Mutating a minibinder against a cupin domain-containing protein

The target, a cupin domain-containing protein from an Actinomycetes bacterium: MAPNGWFKENLANVQGFEHPTAGKAYMFGESRPYERYRDLGINIRVLEPGQPASPYHSEGVEEFFIVLGGECLAVVEDEEVPLRKWDFLHCPPRTAHVIVGAGDGPATVLMVSGRRSEDPPHYPVSEIAGRYGASVETPTDNPAEGFEQLGWERRLDPVPFPWPPE

The starting 84-residue minibinder: MKYVDLMENLSDEQYEELAKKMPKENFEYLSEKHGGDIKAAVKEYVDIFLGDYPVSKSLLKSPKAVFKNILFFILFGPFFNGFS

Structure prediction before any mutation:
Amino acid sequence: MAPNGWFKENLANVQGFEHPTAGKAYMFGESRPYERYRDLGINIRVLEPGQPASPYHSEGVEEFFIVLGGECLAVVEDEEVPLRKWDFLHCPPRTAHVIVGAGDGPATVLMVSGRRSEDPPHYPVSEIAGRYGASVETPTDNPAEGFEQLGWERRLDPVPFPWPPE
Amino acid sequence: MKYVDLMENLSDEQYEELAKKMPKENFEYLSEKHGGDIKAAVKEYVDIFLGDYPVSKSLLKSPKAVFKNILFFILFGPFFNGFS
């Protein structure tokens, strides 16, 4: 690691994690001594058709998404929005959303968020997000309680990136 | 108030359980950094993920739920904190 903490890493060499409901997640720098502060969070998600990336939620920071491959949809403020390769979605702070894999194969999505929020997240109820298994039954601002309501397994399995870099 | 501040009242047994759920390489690195102090290693790991992330109001009213919530963040860190 460079003295000031800069690094380069190829996604093909990143150890990812897989959840049976939420698909795969890859984050750069996971194997490094961590920086205490970063202004941005960045991850790559790979979602099979029907897999929600998270519960439907809002945060006090902006987030944006770029579809790198395949098809997905977003439920944004109770509106279903189809997304395909190279689509960009921006969610201002306090915009409720979830990304769900769609189509006939995996979707690969770049996700970027601010990390300096004054507010806890909020997990509102959504009938539309509920169709994808991504809605709480009762609103909460506690992530652990929200995930518990959805009954998602408390398991992440290590997984390599699904395709070699080309 | 930070999530790590809520951890001050966790038992040694609870810290050891949290340490077992950390990725092994991260625990070994942080443990060595802190001279084998498990409590310090676990607290630094949680602080890396959460830092100043706002604590939910329901958790502030329910101190017995702190261990469960911290365990959640250790297990779900890749899918939760600061990245979506």

The target site consists mostly of loops. It offers nonpolar surface at Met27, Pro143, Phe147 and Leu156, alongside polar residues such as Glu30, Arg36, Glu59, Asp141 and Asn142. The binder meets it chiefly through a loop around Pro54, helix 5 and a phenylalanine-rich tail. All structures and binding effects here are computed, and none has been checked experimentally. Each mutant is made from and compared with the parent sequence, the best design so far, and its mutations are kept only where stated.

1. D47Q with S58Y is predicted to bind worse. Neutral Gln47 gives up the salt bridge to target Arg36, while Tyr58 lies against target Asn142, which serine only grazed. The added packing may not repay the lost charge pair.

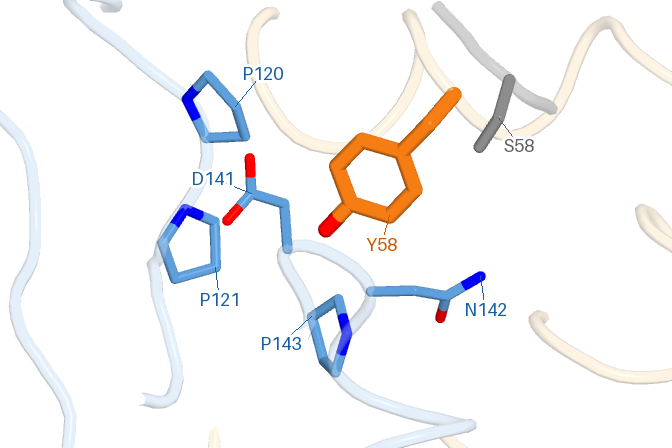
S58Y near target Asp141 and Asn142, with the old binder overlaid on the new pose, the old side chain gray, the new orange and target residues blue. These views use one predicted model apiece and draw its polar contacts as dashes; a bond that most other predictions lack is treated as absent in the text.

2. F72M with P78V scores below the parent sequence. Met72 reaches target Arg154 but loses the ring's contacts with target Pro143 and Phe147. Val78 surrenders proline's packing against target Phe17, Met27 and Leu156. Both rings plausibly fit these nonpolar surfaces better.

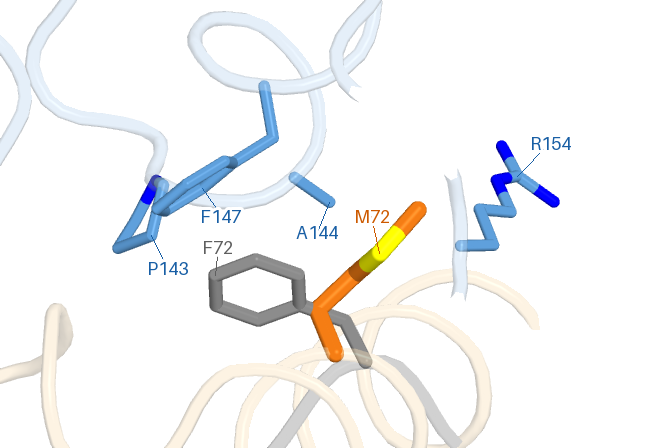
F72M among target Pro143, Ala144, Phe147 and Arg154.

3. Y29L and I48F together are expected to reduce affinity. Binder position 29 makes no lasting contact either way. Phe48 replaces a marginal contact with packing across target Met27, Pro33, Tyr34 and Glu35, a gain that leaves the decline unexplained.

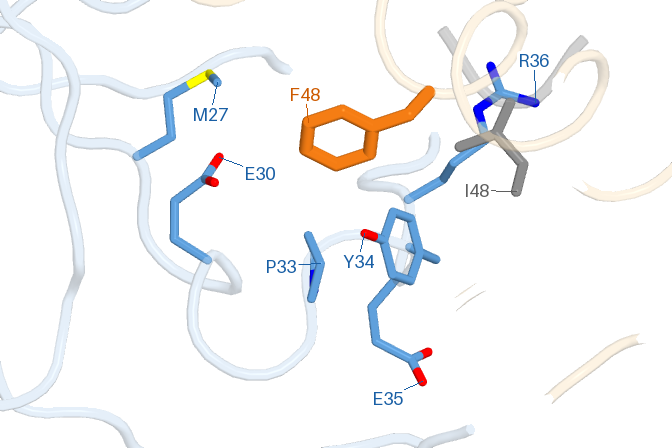
I48F beside target Met27, Pro33, Tyr34 and Glu35.

4. The Y53V, L59A mutant is expected to be a weaker binder. Valine appears too short to reach target Pro121, where tyrosine rested. Ala59, like leucine, only brushes target Asn142.

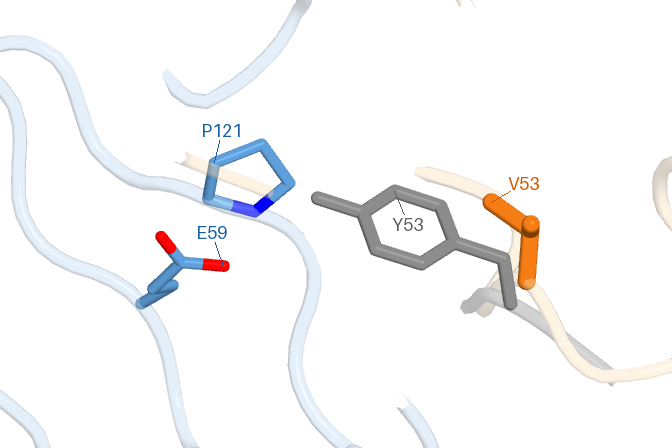
Y53V near target Glu59 and Pro121.

5. K2L with D47Y is predicted to bind worse. Leu2 removes a positive charge near target Arg36, but Tyr47 trades the salt bridge to that arginine for a backbone hydrogen bond. Any relief from repulsion seems insufficient to compensate.

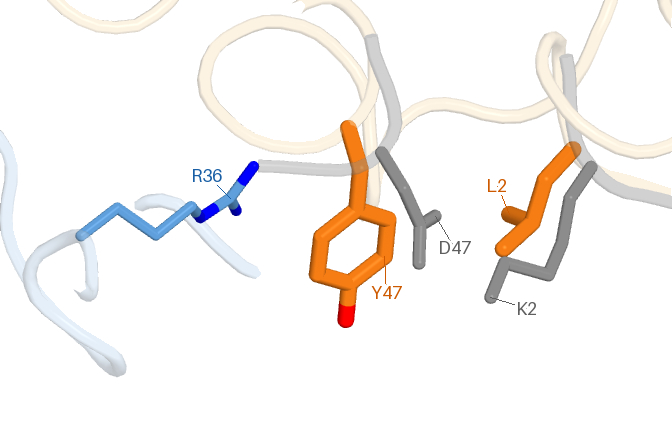
D47Y and K2L around target Arg36.

6. Pairing Y29R with N69D is expected to reduce affinity. Arg29 gains contact with target Ser31, and Asp69 keeps the hydrogen bond to target Asn142. Its negative charge may suit this acidic stretch of the target poorly.

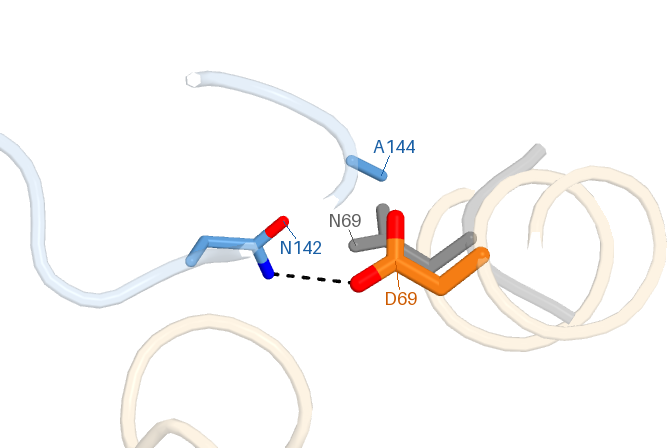
N69D beside target Asn142 and Ala144.

7. Y53V with S84N scores below the parent sequence. Asn84 adds backbone hydrogen bonds to target His57 and His97, but valine again loses the packing against target Pro121. Two declines sharing Y53V implicate it, though neither isolates it.

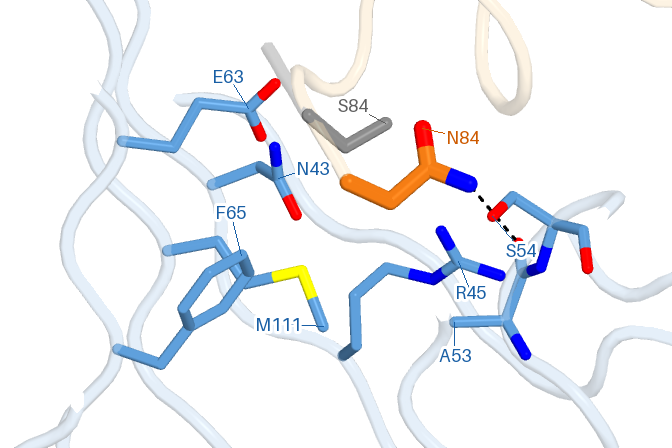
S84N near target Asn43, Arg45, Ser54 and Glu63.

8. D47E with Y53K is predicted to bind about as well as the parent sequence. Glu47 loses the salt bridge to target Arg36, while Lys53 leaves target Pro121 and pairs with target Glu59. One charge pair may offset the other.

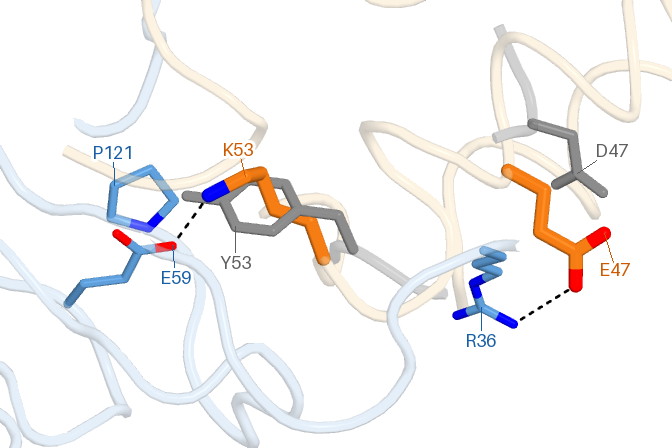
Y53K and D47E with target Arg36, Glu59 and Pro121.

9. I48V and F83H give what is expected to be a weaker binder. Val48 settles against target Tyr34, but His83 loses phenylalanine's contact with target Asn43. The more polar ring may fit less well here.

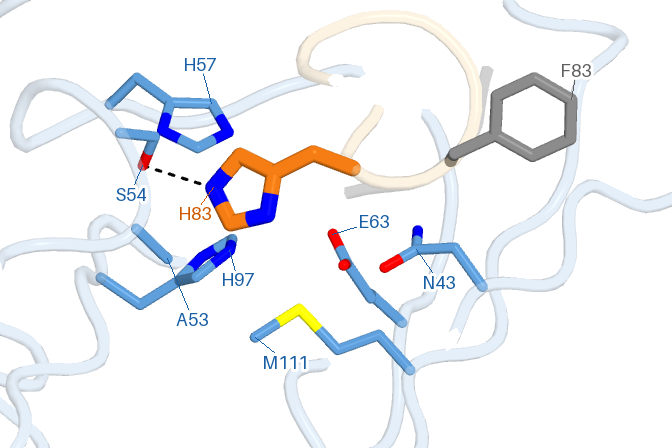
F83H among target Asn43, His57, Glu63 and Met111.

10. Y53W with K68M is predicted to bind far worse. The complex cannot be placed reliably, so its contacts are unknown. Methionine cannot retain lysine's salt bridge to target Glu148, and tryptophan might crowd target Pro121.

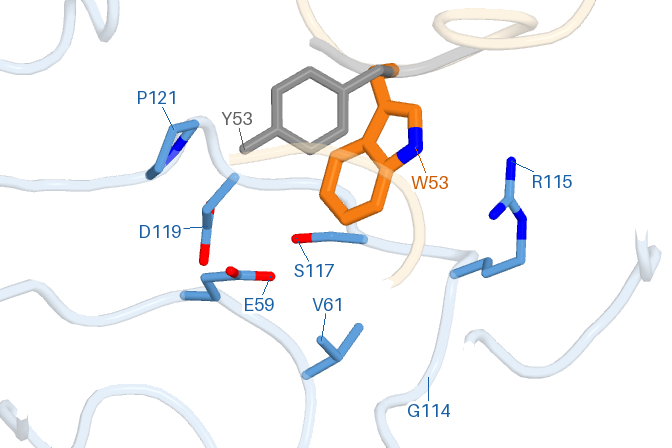
Y53W near target Glu59, Arg115 and Pro121.

11. N26T with K57M scores below the parent sequence. Thr26 gains only a glancing contact with target Ser31, and Met57 lacks the backbone hydrogen bond to target Asp141. Mutant 8 also loses that bond without declining, so the cause is unclear.

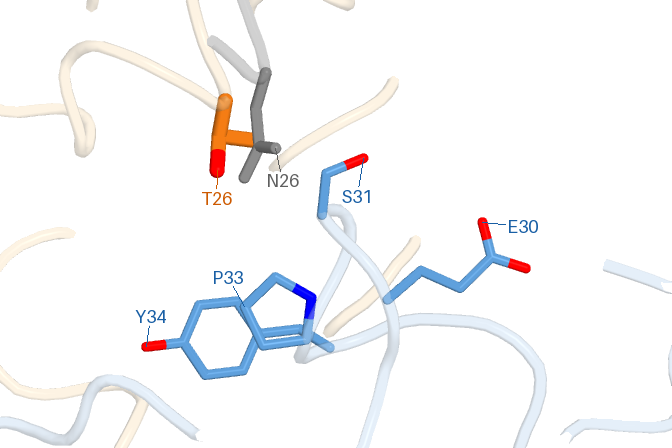
N26T near target Glu30, Ser31, Pro33 and Tyr34.

12. N69A and L75A are expected to reduce affinity sharply. No dependable bound arrangement emerges. Alanine cannot make asparagine's side-chain hydrogen bond to target Asn142. Binder Leu75 only skirted target Arg154 and Leu156, but might support the binder's own fold.

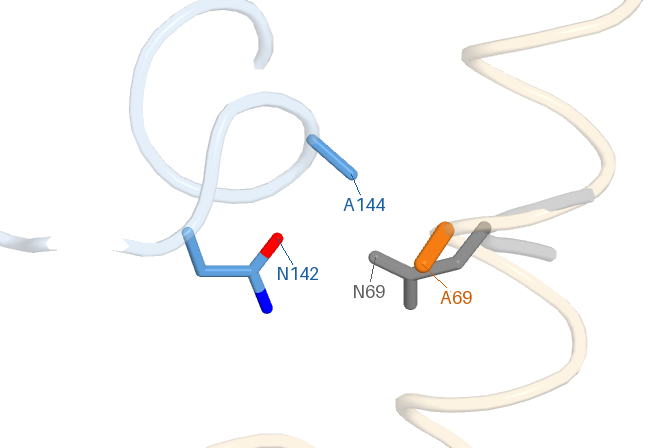
N69A beside target Asn142 and Ala144.

13. F49K with F83V is predicted to bind better. Val83 contacts target Met111 where phenylalanine met target Asn43, perhaps a better nonpolar match. Lys49 remains at the interface's edge, where a charge may tolerate solvent better than a ring. Binder Ser56 gains a hydrogen bond to the backbone of target Asp141 as binder Lys57 loses its own bond to that residue. Both mutations enter the parent sequence.

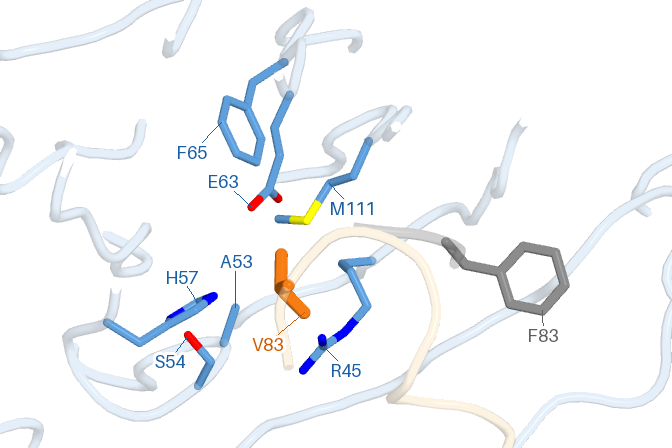
F83V near target His57, Phe65 and Met111, with the old binder overlaid on the new pose.

14. K57I with S58R scores far below the new parent sequence. Ile57 makes no lasting contact, Arg58 loses the hydrogen bond serine now makes to target Asp141, and binder Ser56 loses packing there. Despite its complementary charge, arginine may be too long for this spot.

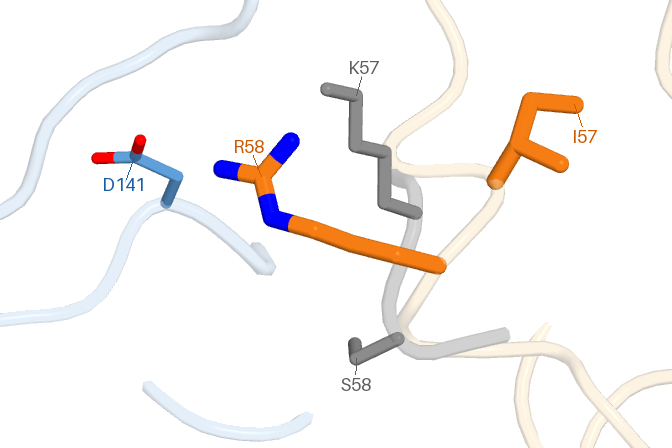
S58R and K57I beside target Asp141, with the old binder overlaid.

15. L59Q with S84H is predicted to bind worse. Gln59 adds hydrogen bonds to target Thr140 and Asn142, and His84 to target Ser54, His57 and Tyr123. However, binder Ser56 and Asn69 lose their bonds to the target backbone, which may outweigh those gains.

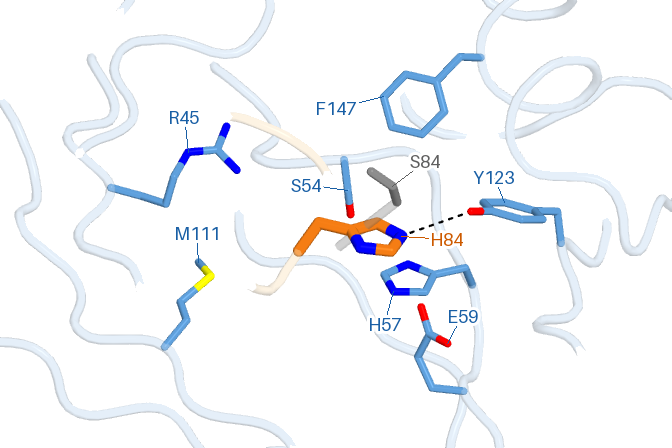
S84H among target Ser54, His57, Tyr123 and Phe147, with the old binder overlaid.

16. N69T with V83F leaves predicted affinity about unchanged. Thr69 keeps the hydrogen bond to target Asn142, though not the one to target Ala144. The restored Phe83 leaves target Met111. Valine therefore may not be essential, unless threonine masks its loss.

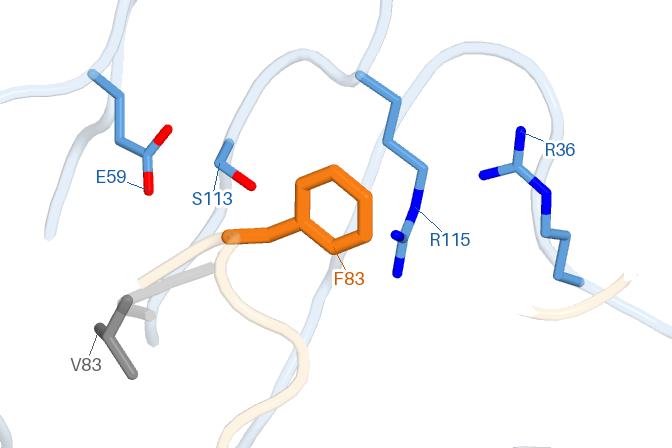
V83F near target Arg36, Glu59 and Arg115, with the old binder overlaid.

17. G77Q and N81P are expected to enhance affinity. Both positions previously made only fleeting contact. Gln77 lies against target Met27 and hydrogen-bonds to target Glu30, while Pro81 nestles among target Glu59, Pro121 and Pro143. Replacing glycine and adding proline may also stiffen the tail. Both mutations join the parent sequence, their separate contributions unknown.

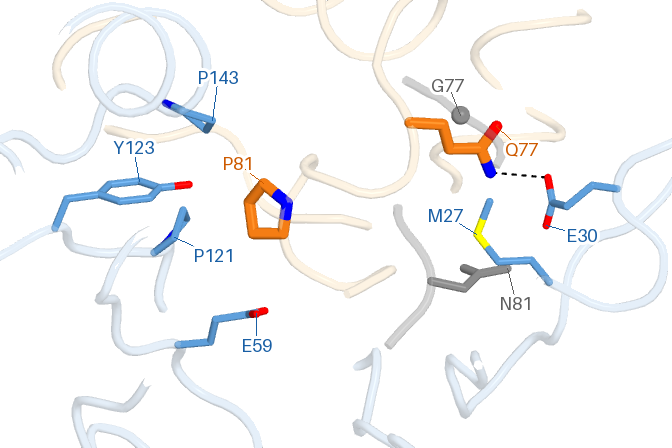
N81P and G77Q with target Met27, Glu30, Glu59, Pro121 and Pro143, with the old binder overlaid.

18. The N26A, F76M mutant is expected to be a much weaker binder. Ala26 preserves contact with target Pro33. Met76 reaches target His19 but loses target Phe147 and Arg155, and neighboring binder Gln77 loses its packing and hydrogen bond. The aromatic ring may hold this part of the tail in place.

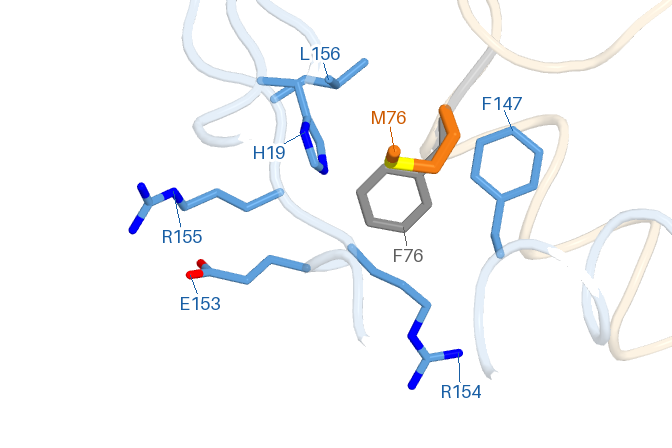
F76M among target His19, Phe147, Arg154 and Leu156.

The best design is mutant 17, which carries F49K, G77Q, N81P and F83V and is predicted to bind far better than the start: MKYVDLMENLSDEQYEELAKKMPKENFEYLSEKHGGDIKAAVKEYVDIKLGDYPVSKSLLKSPKAVFKNILFFILFQPFFPGVS

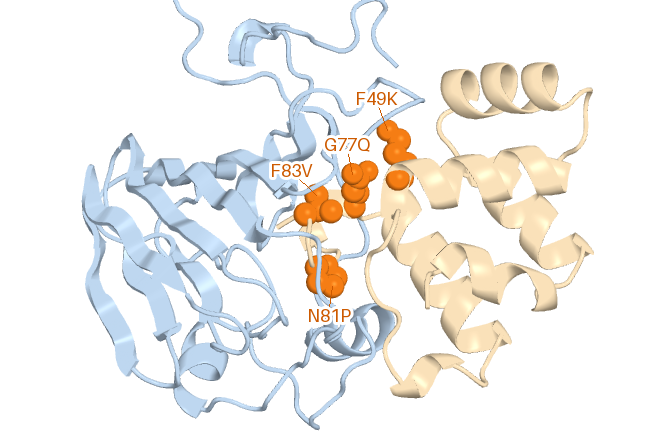
The final complex, with the target pale blue, the binder pale orange and side chains that differ from the start as orange spheres.

The predictions favor a binder that covers the target's nonpolar surface with rings. In the confidently modeled final interface, binder Phe72, Phe76 and Phe79 gather around target Phe147, binder Pro78 meets target Met27 and Leu156, and binder Phe80 and Pro81 cover target Pro143. Glutamine at binder position 77 supplies both packing and a hydrogen bond. Lysine at 49 and valine at 83 are favored as a pair, although phenylalanine at 83 is tolerated alongside Thr69.

Around target Asp141 and Asn142, the models favor compact, neutral hydrogen-bonding side chains on the binder: serine at 56 and 58, and asparagine or possibly threonine at 69. Binder position 53 appears to need the reach of tyrosine or lysine toward target Pro121 or Glu59.

The predictions argue against methionine at binder positions 72 and 76, bulky residues at 58, valine or tryptophan at 53, and alanine or aspartate at 69. Extra contacts at 48 or 84 bring no predicted gain in the combinations tried. Because every mutant changes two positions, each single-residue preference remains an inference.